# Designing a minibinder for a Marinobacter phasin domain

A single phenylalanine stands out among the helices and short loop that form this site on the phasin domain-containing protein from Marinobacter. The binder is a helical chain of 87 residues.

Target sequence: MSNDMFKKASRLNEILLEQLGKAAEMQMNAFQRYSEMALGQAKKASEVRDLDGLKSLSSEQSETLKALNDQFTADMKAWQDYSSEACNKISCA

Starting binder: SDDEDFDEDIEEARRLASRILKRIRDIAAGKDDGDDDLRDVTGEYIRKGERLRRKAMESGDPEKMRKVAFLLIRELIRLNRILEEIS

Predicted structure:
Amino acid sequence: MSNDMFKKASRLNEILLEQLGKAAEMQMNAFQRYSEMALGQAKKASEVRDLDGLKSLSSEQSETLKALNDQFTADMKAWQDYSSEACNKISCA
Amino acid sequence: SDDEDFDEDIEEARRLASRILKRIRDIAAGKDDGDDDLRDVTGEYIRKGERLRRKAMESGDPEKMRKVAFLLIRELIRLNRILEEIS
Repeated sequence: MSNDMFKKASRLNEILLEQLGKAAEMQMNAFQRYSEMALGQAKKASEVRDLDGLKSLSSEQSETLKALNDQFTADMKAWQDYSSEACNKISCA
Repeated sequence: SDDEDFDEDIEEARRLASRILKRIRDIAAGKDDGDDDLRDVTGEYIRKGERLRRKAMESGDPEKMRKVAFLLIRELIRLNRILEEIS
């Protein structure tokens, strides 16, 4: 194996590991945000004692679902941008 | 094993979520079956959910993270459907 081919293979492996690490970090951050929002809403449900409380919870639930949808849209955009950047880095190696 | 304990915790959390949804429907219908206080059942669900969230994050395992996210978000959506029916 020539020294030049070994260096290129080693460099490609380093780029792939870096991109896998970034992908794992993005997934963990999204999981943290989604699970925190869902558990937060569940905590508010624990305070409900009557129908008035259910109506208040319903209003907050709609806002929570909107926030989740907005966050999902932003995460899809970030995944698209990441995929494009990762493709460029791999093809330039 | 840790994987079997994790899946068992997921299933238990699903049962707690079902009890929560039943209690909410009962409150909306003006019924009080007296078996479960919504606060108590929700407290158990939250504690289990927080433990599952922490375990999934500490493991770094994508499958565990997906299982927890699916559990929490699906039950939130089911709750929202019930609340819309009431309103």

All structures here are computed, and each verdict on binding is a prediction drawn from a modeled interface, with nothing measured. The starting design has no reliable pose on the target. Each trial makes one swap in the binder and is compared with the running best.

## The binder's second helix

What does G49->V do in helix 2?

Prediction: It scores about level with the start. Valine adds a branched side chain, but the model still cannot place the binder with confidence, so there are no contacts to interpret. G49 stays.

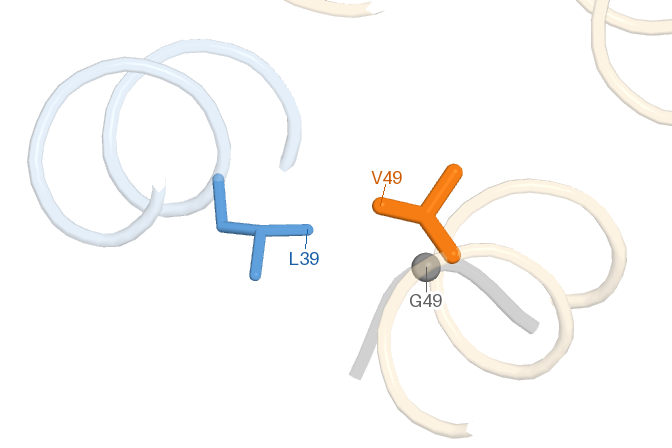
G49->V beside target L39, with the old side chain gray, the new one orange and target residues blue. These views use one predicted model apiece and draw its polar contacts as dashes; the description keeps to bonds found in a majority of the models.

How does T42->S fare in the same helix?

Prediction: Binding is stronger in the model, and this becomes the running best. A credible pose appears, with binder S42 resting against target S46. Losing threonine's methyl group may allow a closer approach, though there is no dependable earlier pose to compare.

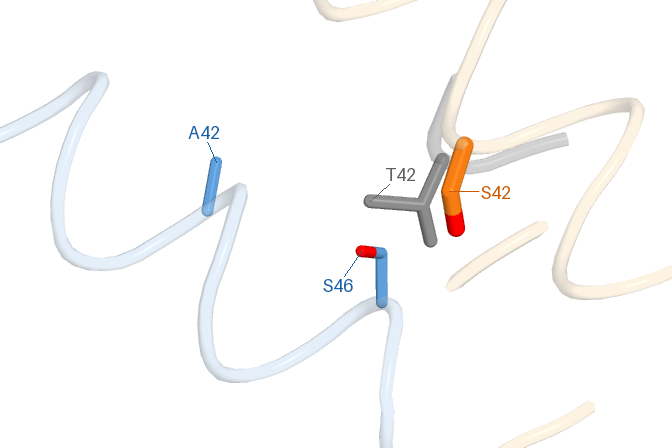
T42->S with target A42 and S46.

What follows from R39->Q, also in helix 2?

Prediction: The design scores about the same, and R39 stays. The arginine sits near the like charge of target R49, whereas glutamine hydrogen-bonds to that residue and lies against it. The contacts look friendlier and do not explain the tie.

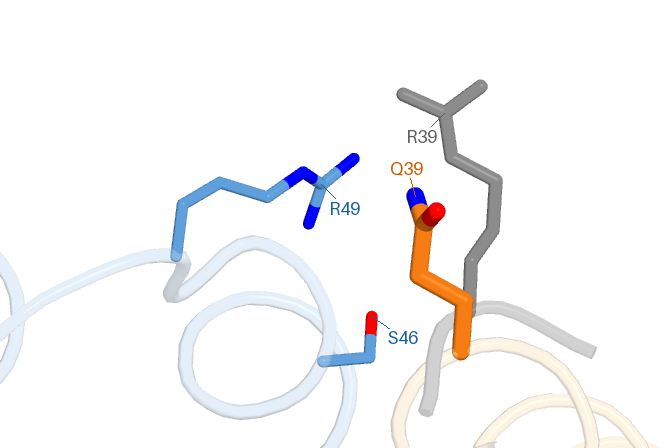
R39->Q with target S46 and R49.

Farther along helix 2, what comes of R53->V?

Prediction: It scores above the running best and is kept. Arginine touches target F31 and S35, with hydrogen bonds to S35 and the backbone of Q32. Valine gives up those bonds but retains both packing contacts, and binder L38 gains one with target V48. A compact nonpolar group probably suits the aromatic ring better than a long charged one.

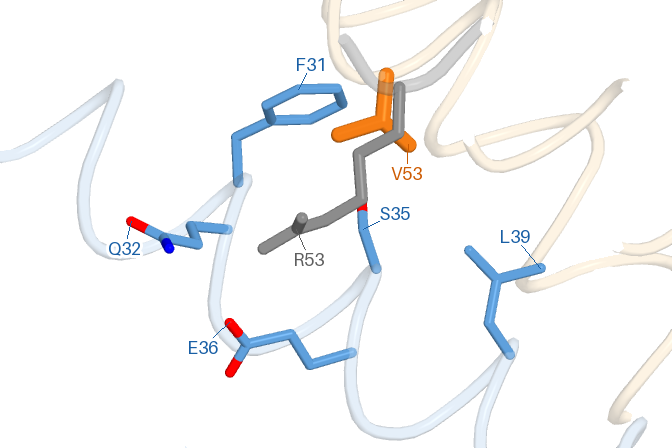
R53->V with target F31, Q32, S35, E36 and L39.

## The binder's first helix

What happens with I24->L?

Prediction: Predicted binding is weaker, so I24 stays. Both side chains meet target L54, and leucine also reaches target V48. Binder L79 picks up target L57, while binder L38 loses V48. Leucine may displace a helix 2 contact, but the exchange does not clearly account for the decline.

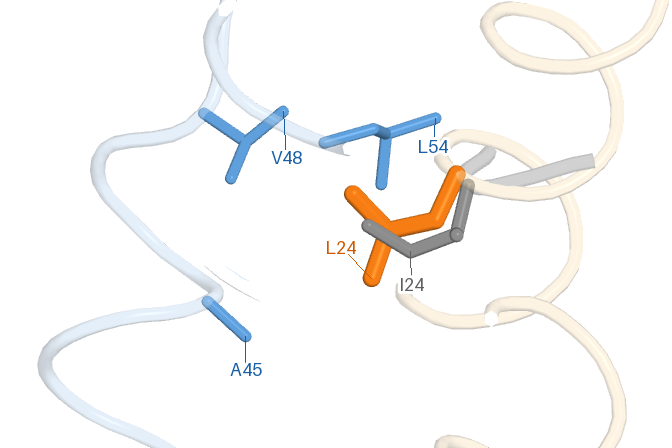
I24->L with target A45, V48 and L54.

## The third helix and target Q61

How does the design respond to L83->Y?

Prediction: It scores far below the running best, and the swap is dropped. Tyrosine touches the same target residues as leucine: L54, L57, S58 and Q61. Elsewhere, binder I73 gains target Y34 and binder I86 gains target L51 and K55. However, binder L79 and N80 stop packing against target Q61, and binder L38 loses target V48. The bulky ring seems to shift the helix out of a better fit.

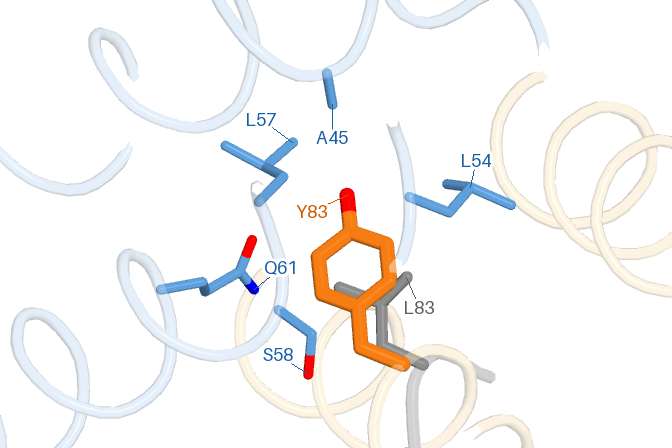
L83->Y with target A45, L54, L57, S58 and Q61.

What is the effect of L76->N?

Prediction: Predicted binding is much weaker, and L76 remains. Leucine nestles against target A38, Q41 and L65 and makes a backbone hydrogen bond with Q61. Asparagine only grazes A38 and Q41, and binder L79 and N80 lose their packing on Q61. A shorter, polar side chain probably leaves this largely nonpolar space poorly filled.

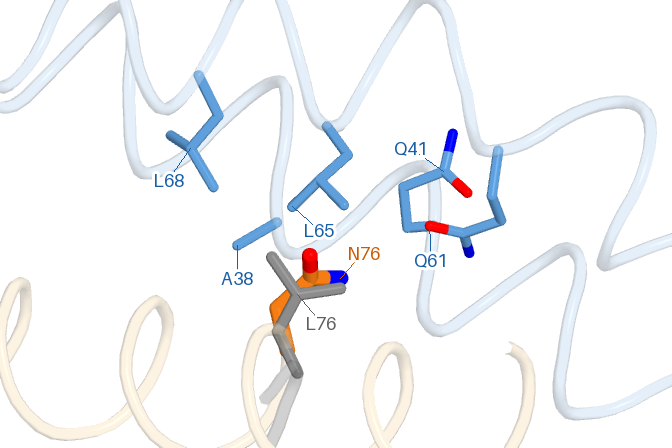
L76->N with target A38, Q41, Q61, L65 and L68.

One turn along, what does L79->S do?

Prediction: It scores above the running best and replaces it. Leucine simply leans on target Q61, while serine hydrogen-bonds to it. Binder L76 now packs against Q61, and the backbone hydrogen bond passes from L76 to binder N80. Binder I77 gains target L65, although binder I86 loses target L54. A small hydroxyl plausibly matches the glutamine's amide while letting its neighbors settle.

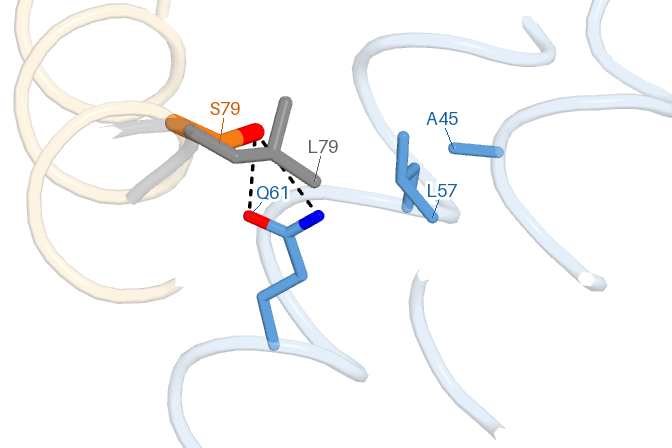
L79->S with target A45, L57 and Q61.

How does L76->M compare?

Prediction: Predicted binding is weaker, so leucine stays. Methionine keeps the same target partners, A38, Q41, Q61 and L65, but binder I77 loses its contact with L65. Taken with the asparagine trial, this suggests that the position needs leucine's shape as well as its nonpolar character.

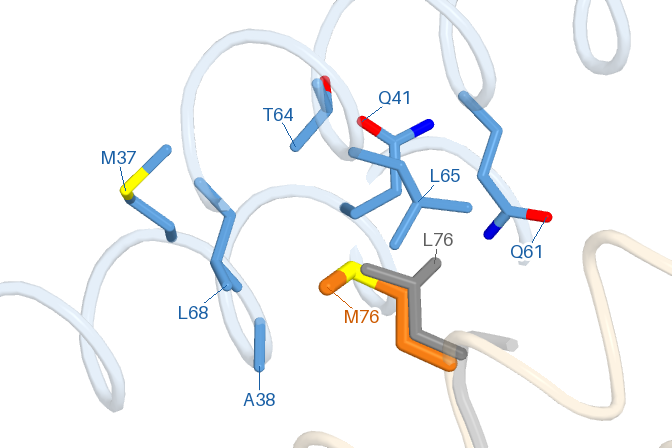
L76->M with target M37, A38, Q41, Q61, T64, L65 and L68.

## The second helix and the target's loop

What does L38->F bring?

Prediction: The two designs score about alike, and L38 is retained. Leucine contacts target V48, whereas phenylalanine lies against target S46. The ring appears to trade one contact for another of similar worth.

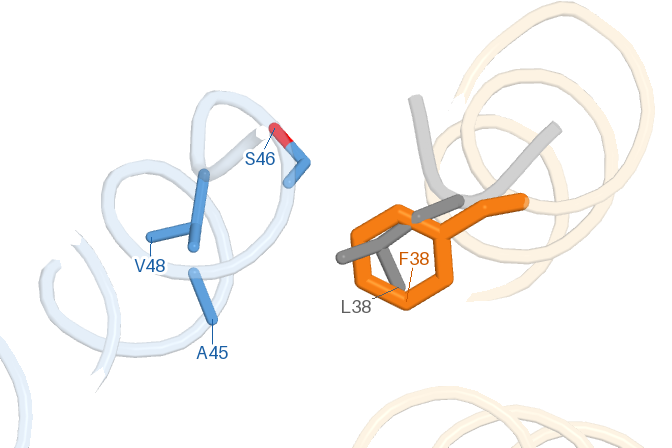
L38->F with target A45, S46 and V48.

What comes of D35->A nearby?

Prediction: Predicted binding is stronger, and the swap is carried forward. Aspartate has no lasting target contact. Alanine tucks against target R49, and binder D36 forms a salt bridge with that arginine, while binder N80 loses its packing on target Q61. Removing one acid may let its neighbor pair with the positive charge.

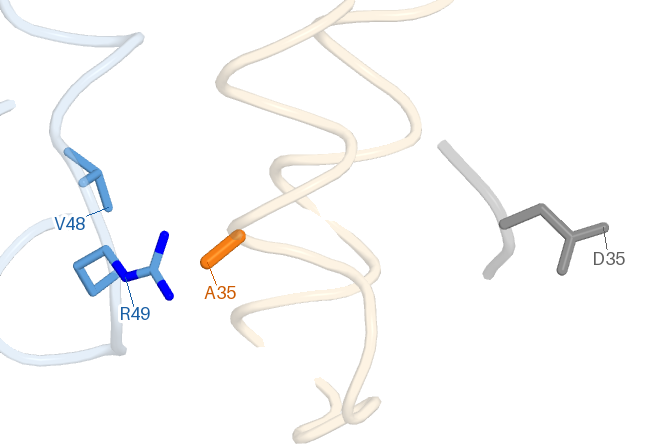
D35->A with target V48 and R49, the old binder laid onto the new pose.

## Along the third helix and its tail

How does A69->L fare?

Prediction: It scores roughly even with the running best, so A69 stays. Alanine already touches target F31, and leucine extends the contact to target Y34. The extra nonpolar surface brings no evident benefit.

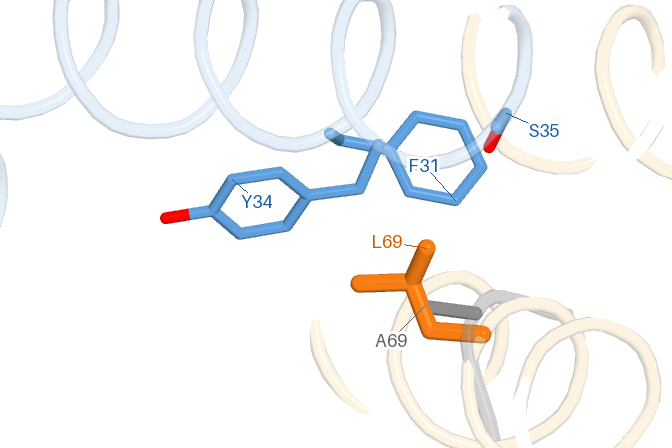
A69->L with target F31, Y34 and S35.

What does S87->N do in the binder's tail?

Prediction: Predicted binding is essentially unchanged, and S87 stays. Serine only brushes target S58, while asparagine hydrogen-bonds to it. A bond at a flexible chain end may be worth little more than the bonds to water it replaces.

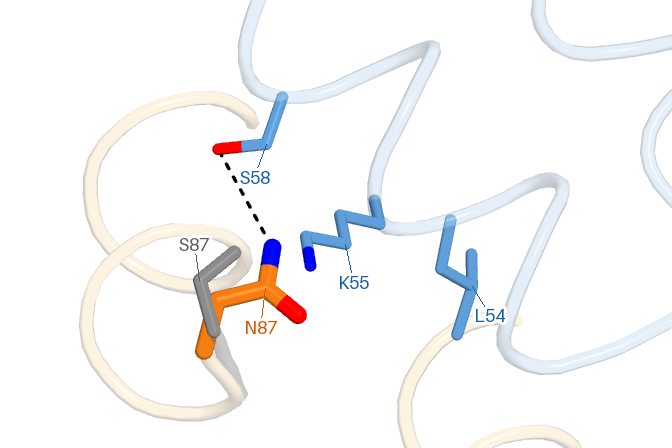
S87->N with target L54, K55 and S58.

What follows from the charge reversal E84->K in helix 3?

Prediction: The result is a near tie, leaving E84 in place. Either side chain makes only glancing contact with target S58 and S62. Both serines are uncharged, which may be why the sign matters so little.

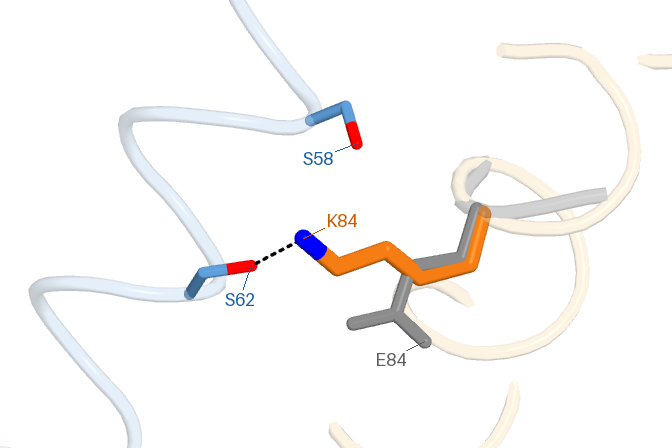
E84->K with target S58 and S62.

What is the effect of I77->V in helix 3?

Prediction: It scores about the same, and I77 remains. Isoleucine sits against target L65, which the shorter valine scarcely reaches. Meanwhile, binder M57 gains target Q32 and binder L76 gains target A38, perhaps offsetting the loss.

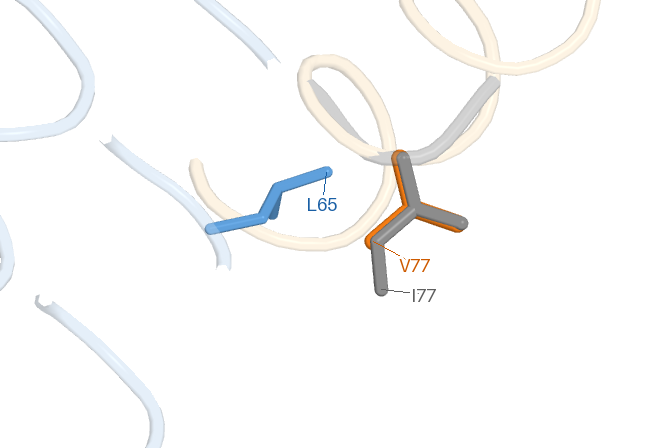
I77->V with target L65.

## The first helix and target L51

What happens with A28->E?

Prediction: Predicted binding holds about steady, and A28 stays. Alanine and glutamate both just skim target L51 and L54, though binder N80 regains packing on target Q61. The position is probably peripheral enough to tolerate a charge.

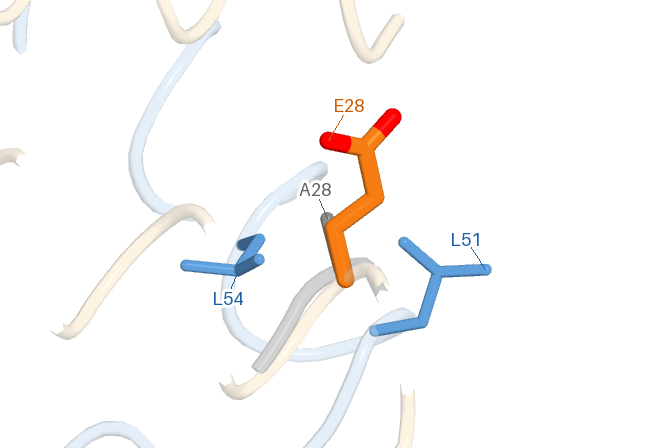
A28->E with target L51 and L54.

## The whole interface

The best design overall carries T42->S, R53->V, L79->S and D35->A. It scores far above the start and has a confident predicted interface.

Final binder: SDDEDFDEDIEEARRLASRILKRIRDIAAGKDDGADDLRDVSGEYIRKGERLVRKAMESGDPEKMRKVAFLLIRELIRSNRILEEIS

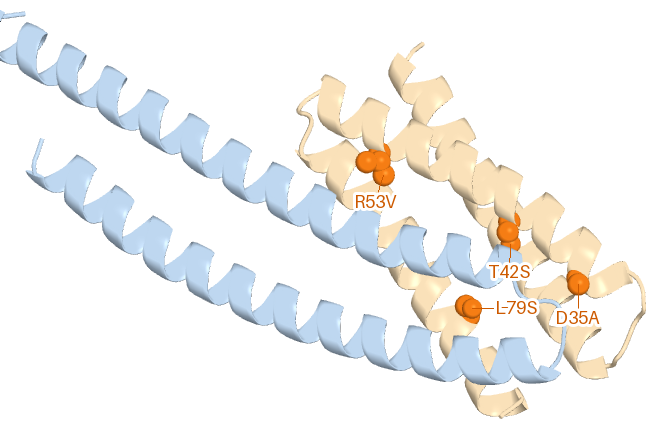
The whole final complex, with the target pale blue, the binder pale orange and side chains that differ from the start as orange spheres.

## What the target wants from a binder

The predictions favor a nonpolar cradle around target F31, built from binder V53, A56, M57, M65, V68 and A69. Valine is preferred to arginine at 53, and enlarging A69 to leucine adds no clear gain.

On helix 3, they favor leucine at 76, against target Q41, Q61 and L65, and at 83, against target L54, L57, S58 and Q61. Between these, a small hydroxyl at 79 hydrogen-bonds to Q61, supported by binder N80, which also bonds to target S62.

On helix 2, small side chains are favored: serine at 42 against target S46, and alanine at 35 against target R49. Binder D36 and E50 form salt bridges with target R49 and K43, respectively, though neither acid is itself swapped. On helix 1, isoleucine at 24 is the preferred partner for target L54.

The predictions argue most against tyrosine at 83 and asparagine at 76, and also against methionine at 76 and leucine at 24. Added contacts at 39, 69 and 87 leave predicted binding about the same, so a new contact is best judged by how the whole interface responds.